How does a small protein grip a surface where oily side chains lie among charged ones? It must cover the former without stranding the latter away from water or a partner. That is the problem posed by our target, an ATP cone domain-containing protein from Sarcina, to a minibinder of 91 residues. All structures and binding outcomes here are computed, not measured.

Target sequence: MKIKTKSGITEELDFERIVNQLQQMALEKDYYFTELDINYLIKNIKNEIDNFVKDGEILSVYDLQHIIRLVLIKSKFKWICSEFYV

Starting binder: MSEEERIRRLMPKYLKELGARGELTALMLAASKVARQNRGVSTDIAMRVSEETEEEIRRRGFNEEEAFEVVHKAVVKAVREHKEELKRKNQ

Here is the predicted structure of the unmutated complex.
């Protein structure tokens, strides 16, 4: 799975970076995701990416950020995004 | 069908799941999807739309009609520039 960065470089999508971002968002709200929470969120993020891009399309970093917000808002963790609309 | 109409048709899909606090997120996802559905080179067009609109919408503050106008103009511009690029390559 590929992602296009803000610099225009195409690289392999690194889910460890997504996990780090999720934990950083949670930390800002004095929370820390368990391994089960992360597995659930990553599974849903993968599913939303697959629904968003077709075969051969490359996800942008901007699309990824909005997908992460979408997944959080749909979940029991929507309060992690409660004050964030972008 | 215009890009504006395509974006407006996709908005309900994302708004259903995001609700009122997700209106900007829904708009950005719909706009990116429309850019990707137009004319092939979808990721570069979608990136350009996202880059041109994200900071502008944040600077203006979210107002649905103003944000939609900014995003719509960016989509139209990105599609037009892509068409001009293809035209030059084929000459």
């Amino acid at each position: 799975m590929k992602i296009k960065t803000k610099s225009g470089i195409t690289e392999e999508l690194d889910f460890e970076r997504i996990v780090n971002q999720l934990q950083q968002m949670a930390l800002e709200k004095d929370y820390y995701f368990t391994e089960l929470d992360i597995n659930y969120l990553i599974k849903n993020i993968k599913n939303e990416i697959d629904n968003f891009v077709k075969d051969g399309e490359i996800l942008s970093v901007y699309d990824l950020q909005h997908i992460i917000r979408l997944v959080l808002i749909k979940s029991k963790f929507k309060w992690i995004c409660s004050e964030f609309y972008v | 069908m215009s890009e504006e109409e395509r974006i407006r048709r996709l908005m309900p899909k994302y708004l259903k799941e995001l609700g009122a606090r997700g209106e900007l997120t829904a708009l950005m996802l719909a706009a990116s999807k429309v850019a990707r559905q137009n004319r092939g080179v979808s990721t570069d067009i979608a990136m350009r739309v996202s880059e041109e609109t994200e900071e502008e919408i944040r600077r203006r503050g979210f107002n649905e009609e103003e944000a939609f106008e900014v995003v719509h103009k960016a989509v139209v511009k990105a599609v037009r520039e892509h068409k001009e690029e293809l035209k030059r390559k084929n000459q």

Mutations always refer to the binder, and each variant is made from the running best, initially the starting design.

Do L18Y, R36W and S42D improve the fit to the target?

Prediction: No, binding worsens. The variant cannot be placed reliably, so we reason from the old contacts. Binder Leu18 rests on target Leu70 and Ile73, while binder Arg36 forms salt bridges with target Glu57 and Asp63. Tryptophan cannot replace that charge, which is one plausible cost.

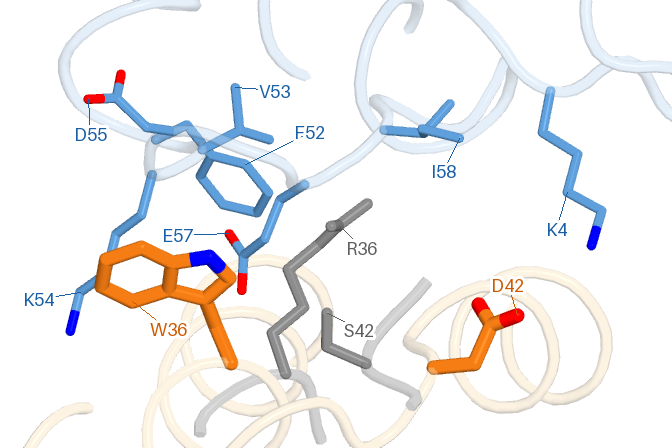
R36W and S42D overlaid on the earlier pose near target Phe52, Glu57 and Ile58, with old side chains gray, new ones orange and target residues blue. The close-ups each come from a single predicted structure, whose polar contacts are dashed; a bond that most other predictions lack is treated as absent in the text.

What is your verdict on R21V, T43Y and S50V: help, hindrance or neither?

Prediction: A hindrance. Binder Thr43 originally sits against target Lys4 and Ile58, and binder Ser50 against target Tyr62. Removing binder Arg21 might ease repulsion from target Lys78, but a bulky tyrosine may crowd its neighbors. With no dependable pose, that remains conjecture.

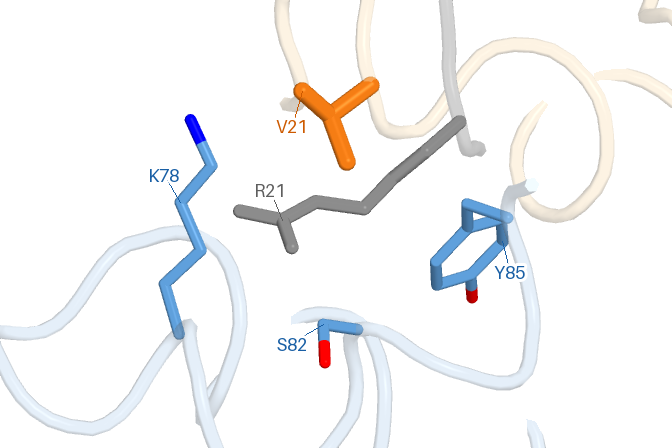
R21V beside target Lys78, Ser82 and Tyr85.

If we make S32M and M47R, does binding suffer?

Prediction: Yes, it suffers, and the binder's placement becomes uncertain. Methionine cannot reproduce the hydrogen bond from binder Ser32 to target Asp63, and arginine puts positive charge where binder Met47 touches target Lys4. Either could hurt.

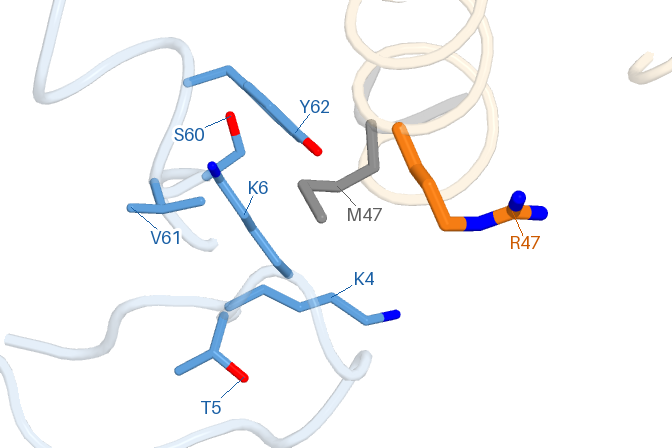
M47R overlaid on the earlier pose near target Lys4, Ser60 and Tyr62.

Would F62L make this binder better or worse?

Prediction: Far better, and it becomes the running best. Binder Phe62 has no lasting target contact, and leucine only grazes target Tyr85 and Val86. The binder shifts, however: its Glu23 gains contact with target Ile73 and a salt bridge to target Lys78, and its Leu18 gains a backbone hydrogen bond with target Lys74, while some other contacts lapse. The benefit therefore seems indirect.

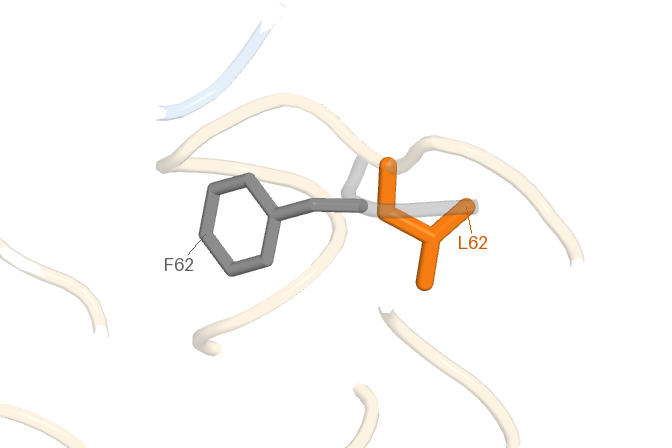
F62L, with no target residue close enough to draw.

Does the variant with M11L, S50E and E51M bind more tightly than the running best?

Prediction: Yes, more tightly, and all three carry forward. Binder positions 50 and 51 stay against target Tyr62, while position 11 stays off the interface. Methionine may suit the aromatic ring better than glutamate does, outweighing the new binder Glu50's unfavorable proximity to target Asp63.

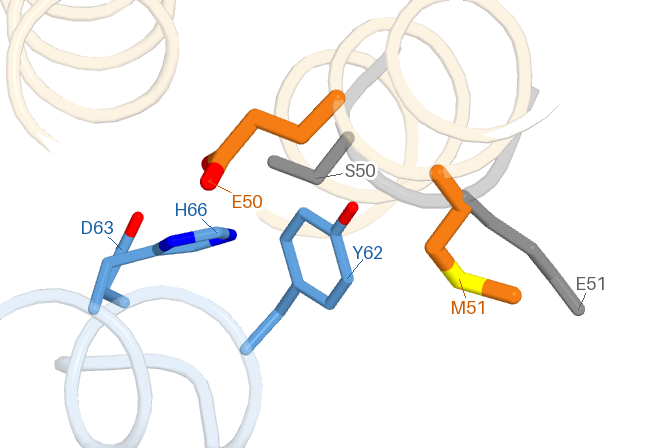
S50E and E51M beside target Tyr62, Asp63 and His66.

Do P12E, T25S and T43V improve complementarity?

Prediction: No, binding is about the same, so the running best stands. Binder Ser25 hydrogen-bonds to target His66 and Arg69 but gives up threonine's packing against Arg69 and Leu70. Binder Val43 still touches target Lys4 and Ser60 but loses a hydrogen bond to the target's Ile58 backbone. Gains and losses may cancel.

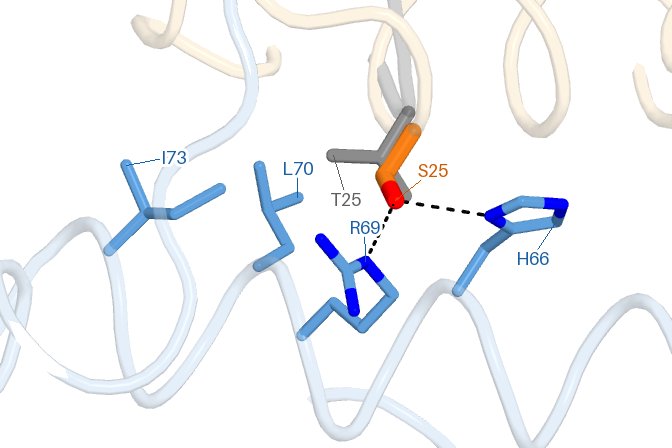
T25S beside target His66, Arg69 and Leu70.

Are E23D, L24R and L29Y a help, a hindrance or neither?

Prediction: A large hindrance, with no trustworthy pose. Binder Leu29 nestles among target Phe52, Asp63, His66, Ile67 and Leu70, where tyrosine may not fit. Shortening binder Glu23 could also strain its salt bridge, and arginine replaces a hydrophobic partner of target Tyr85.

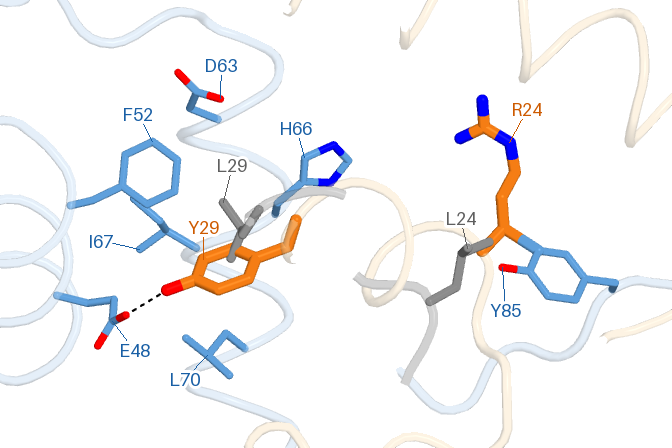
L29Y and L24R with target Phe52, His66, Ile67 and Tyr85.

If E54L is made alone, does binding suffer?

Prediction: Yes, severely. Binder Glu54 hydrogen-bonds to target His66, whereas leucine hardly reaches that ring, and some packing elsewhere disappears. The polar bond apparently matters more than relief from the nearby negative charge of target Glu83.

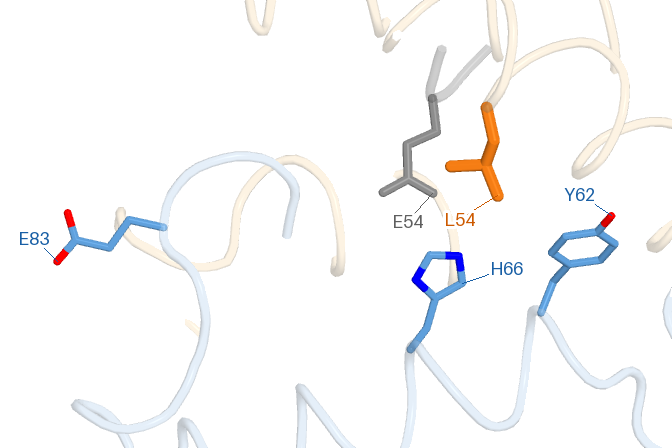
E54L beside target Tyr62, His66 and Glu83.

Suppose we make L18V, L29F and K33Q: better or worse?

Prediction: Far worse. Binder positions 18 and 33 keep their partners, but binder Phe29 lacks leucine's contact with target Asp63, and binder Thr25 loses its hold on target His66. Perhaps the rigid ring disturbs the helix's seating, though the mutations are not separated.

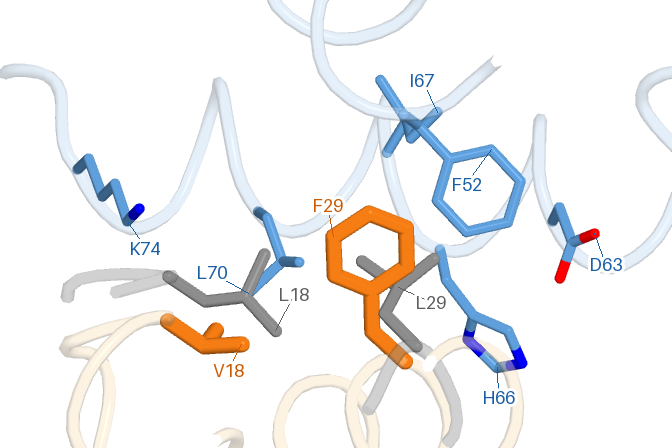
L29F and L18V with target Phe52, His66, Leu70 and Lys74.

Does combining L18A, L27F, M28I and E54K give tighter binding?

Prediction: No, binding is much weaker, and no clear arrangement emerges. Binder Met28 and Glu54 both engage target His66 in the running best, so branching one and reversing the other's charge may disrupt that patch. Alanine also offers target Leu70 less surface.

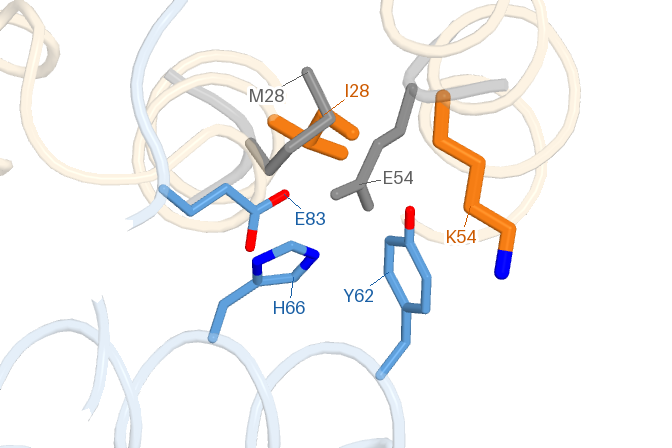
E54K and M28I overlaid on the earlier pose near target Tyr62, His66 and Glu83.

Do S32R and E54Q make the surfaces a better match?

Prediction: No, binding worsens greatly. Binder Arg32 gains salt bridges to target Glu57 and Asp63, but binder Arg36 loses its bonds to target Asp63 and Ile58, suggesting that the arginines compete. Meanwhile, binder Gln54 only brushes target His66. New salt bridges need not mean a net gain.

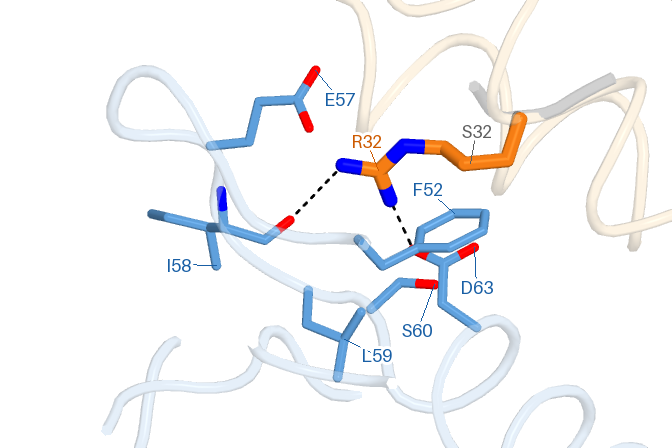
S32R beside target Phe52, Glu57 and Asp63.

How would you judge T25S, A35M, T43V and R58K: help, hindrance or neither?

Prediction: A help, and all four enter the running best. At binder position 58, a salt bridge to target Glu83 gives way to packing against target Phe84. Binder Met35 makes no persistent contact, while binder Ala20 now reaches target Leu70. T25S and T43V change little alongside P12E, which hints at the other two mutations or the combination, but the contacts do not settle it.

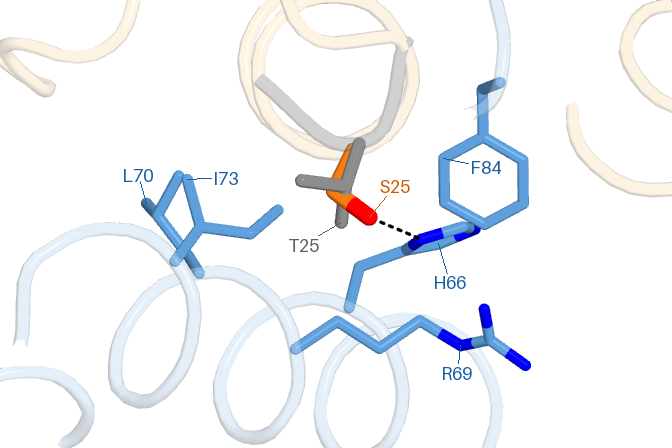
T25S with target His66, Arg69, Leu70 and Phe84.

Would binding suffer with L24V, L29M and M47Y?

Prediction: Yes, greatly. Binder Val24 still meets target Tyr85, binder Met29 exchanges target Asp63 for Leu70, and binder Tyr47 loses methionine's contact with target Ser60. Side-chain shape may matter, but these modest changes do not explain so large a decline.

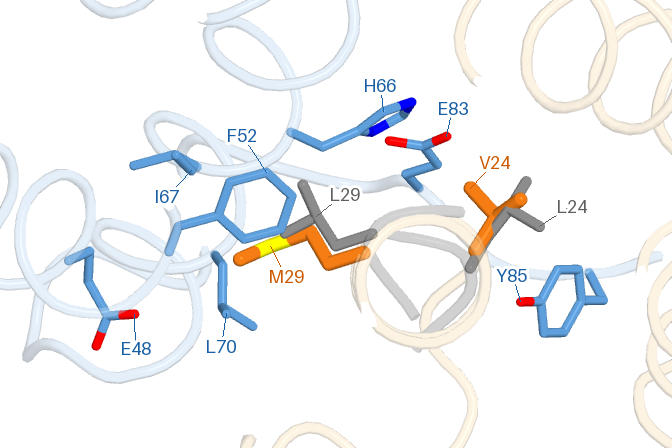
L29M and L24V with target Phe52, Ile67, Leu70 and Tyr85.

Would L18G, E23Y, R36Q and E50Q leave the binder better or worse?

Prediction: Far worse, without a credible docked structure. Glycine removes the side chain covering target Leu70 and may loosen its helix. Binder Glu23's packing against target Ile73 and binder Arg36's hydrogen bond to the target's Ile58 backbone are also at risk.

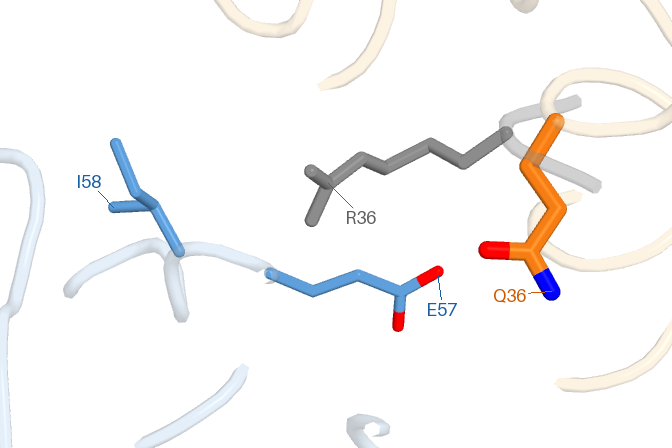
R36Q overlaid on the earlier pose near target Glu57 and Ile58.

Does the variant with E50L and K58R bind more tightly than the running best?

Prediction: Yes, and both are kept. Binder Leu50 stays against target Tyr62, adds a backbone hydrogen bond with it, and removes a negative charge near target Asp63, which regains its salt bridge with binder Arg36. That relief plausibly contributes, especially since the restored binder Arg58 sits near a like charge, target Arg69.

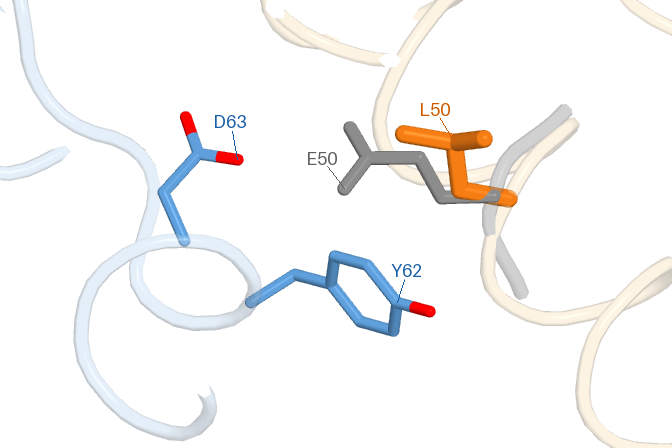
E50L beside target Tyr62 and Asp63.

Do M28D and D44E improve complementarity at the interface?

Prediction: No, binding worsens sharply, and the pose is unresolved. Binder Met28 lies against target Tyr62 and His66, where a short, charged aspartate would probably pack poorly and be costly to bury. Lengthening binder Asp44, beside target Lys4, cannot be judged separately.

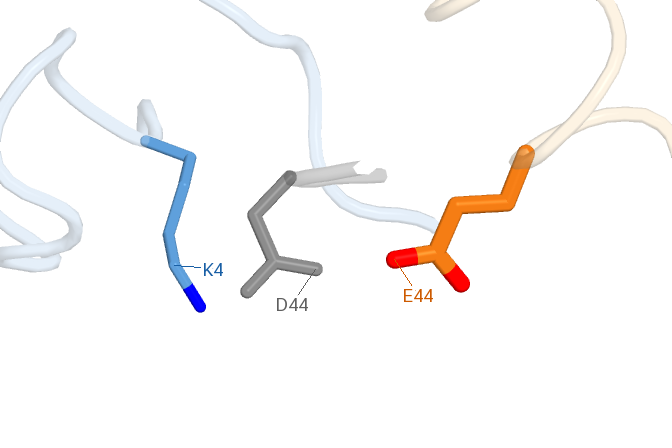
D44E overlaid on the earlier pose near target Lys4.

The overall best design thus carries M11L, T25S, A35M, T43V, S50L, E51M and F62L relative to the start. It is predicted to bind far better, with a confidently modelled interface.

Final binder: MSEEERIRRLLPKYLKELGARGELSALMLAASKVMRQNRGVSVDIAMRVLMETEEEIRRRGLNEEEAFEVVHKAVVKAVREHKEELKRKNQ

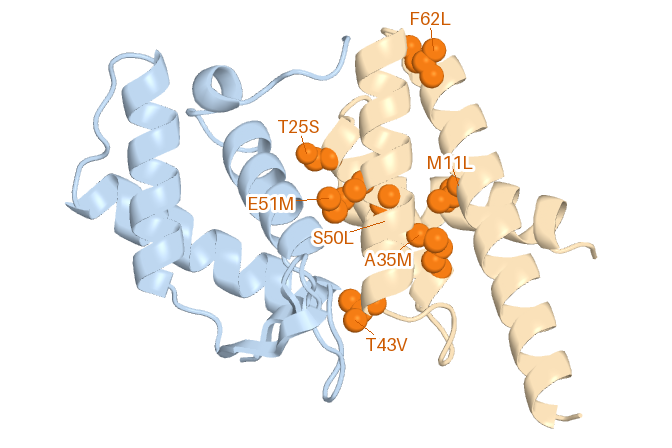
The whole final complex, with the target pale blue, the binder pale orange and side chains that differ from the start as orange spheres.

So what does this target want? The predictions favor flexible or aliphatic side chains over its rings and oily patches: binder Met28, Met47, Leu50 and Met51 around target Tyr62, binder Leu29 against target Phe52 and Ile67, and binder Leu18 on target Leu70. They also favor leucine over phenylalanine at binder position 62, apparently for how the whole binder settles.

Among these contacts, they favor specific polar partners: binder Glu54 and a small hydroxyl side chain at position 25 for target His66, binder Ser32 and Arg36 for target Asp63, and binder Glu23 for target Lys78.

The clearest thing to avoid is replacing binder Glu54 with leucine. The predictions also disfavor variants that replace binder Leu18, Leu29 or Arg36, enlarge Ser32, or put charge at positions 24, 28 or 47, though those warnings come from combined mutations and cannot be pinned on any one.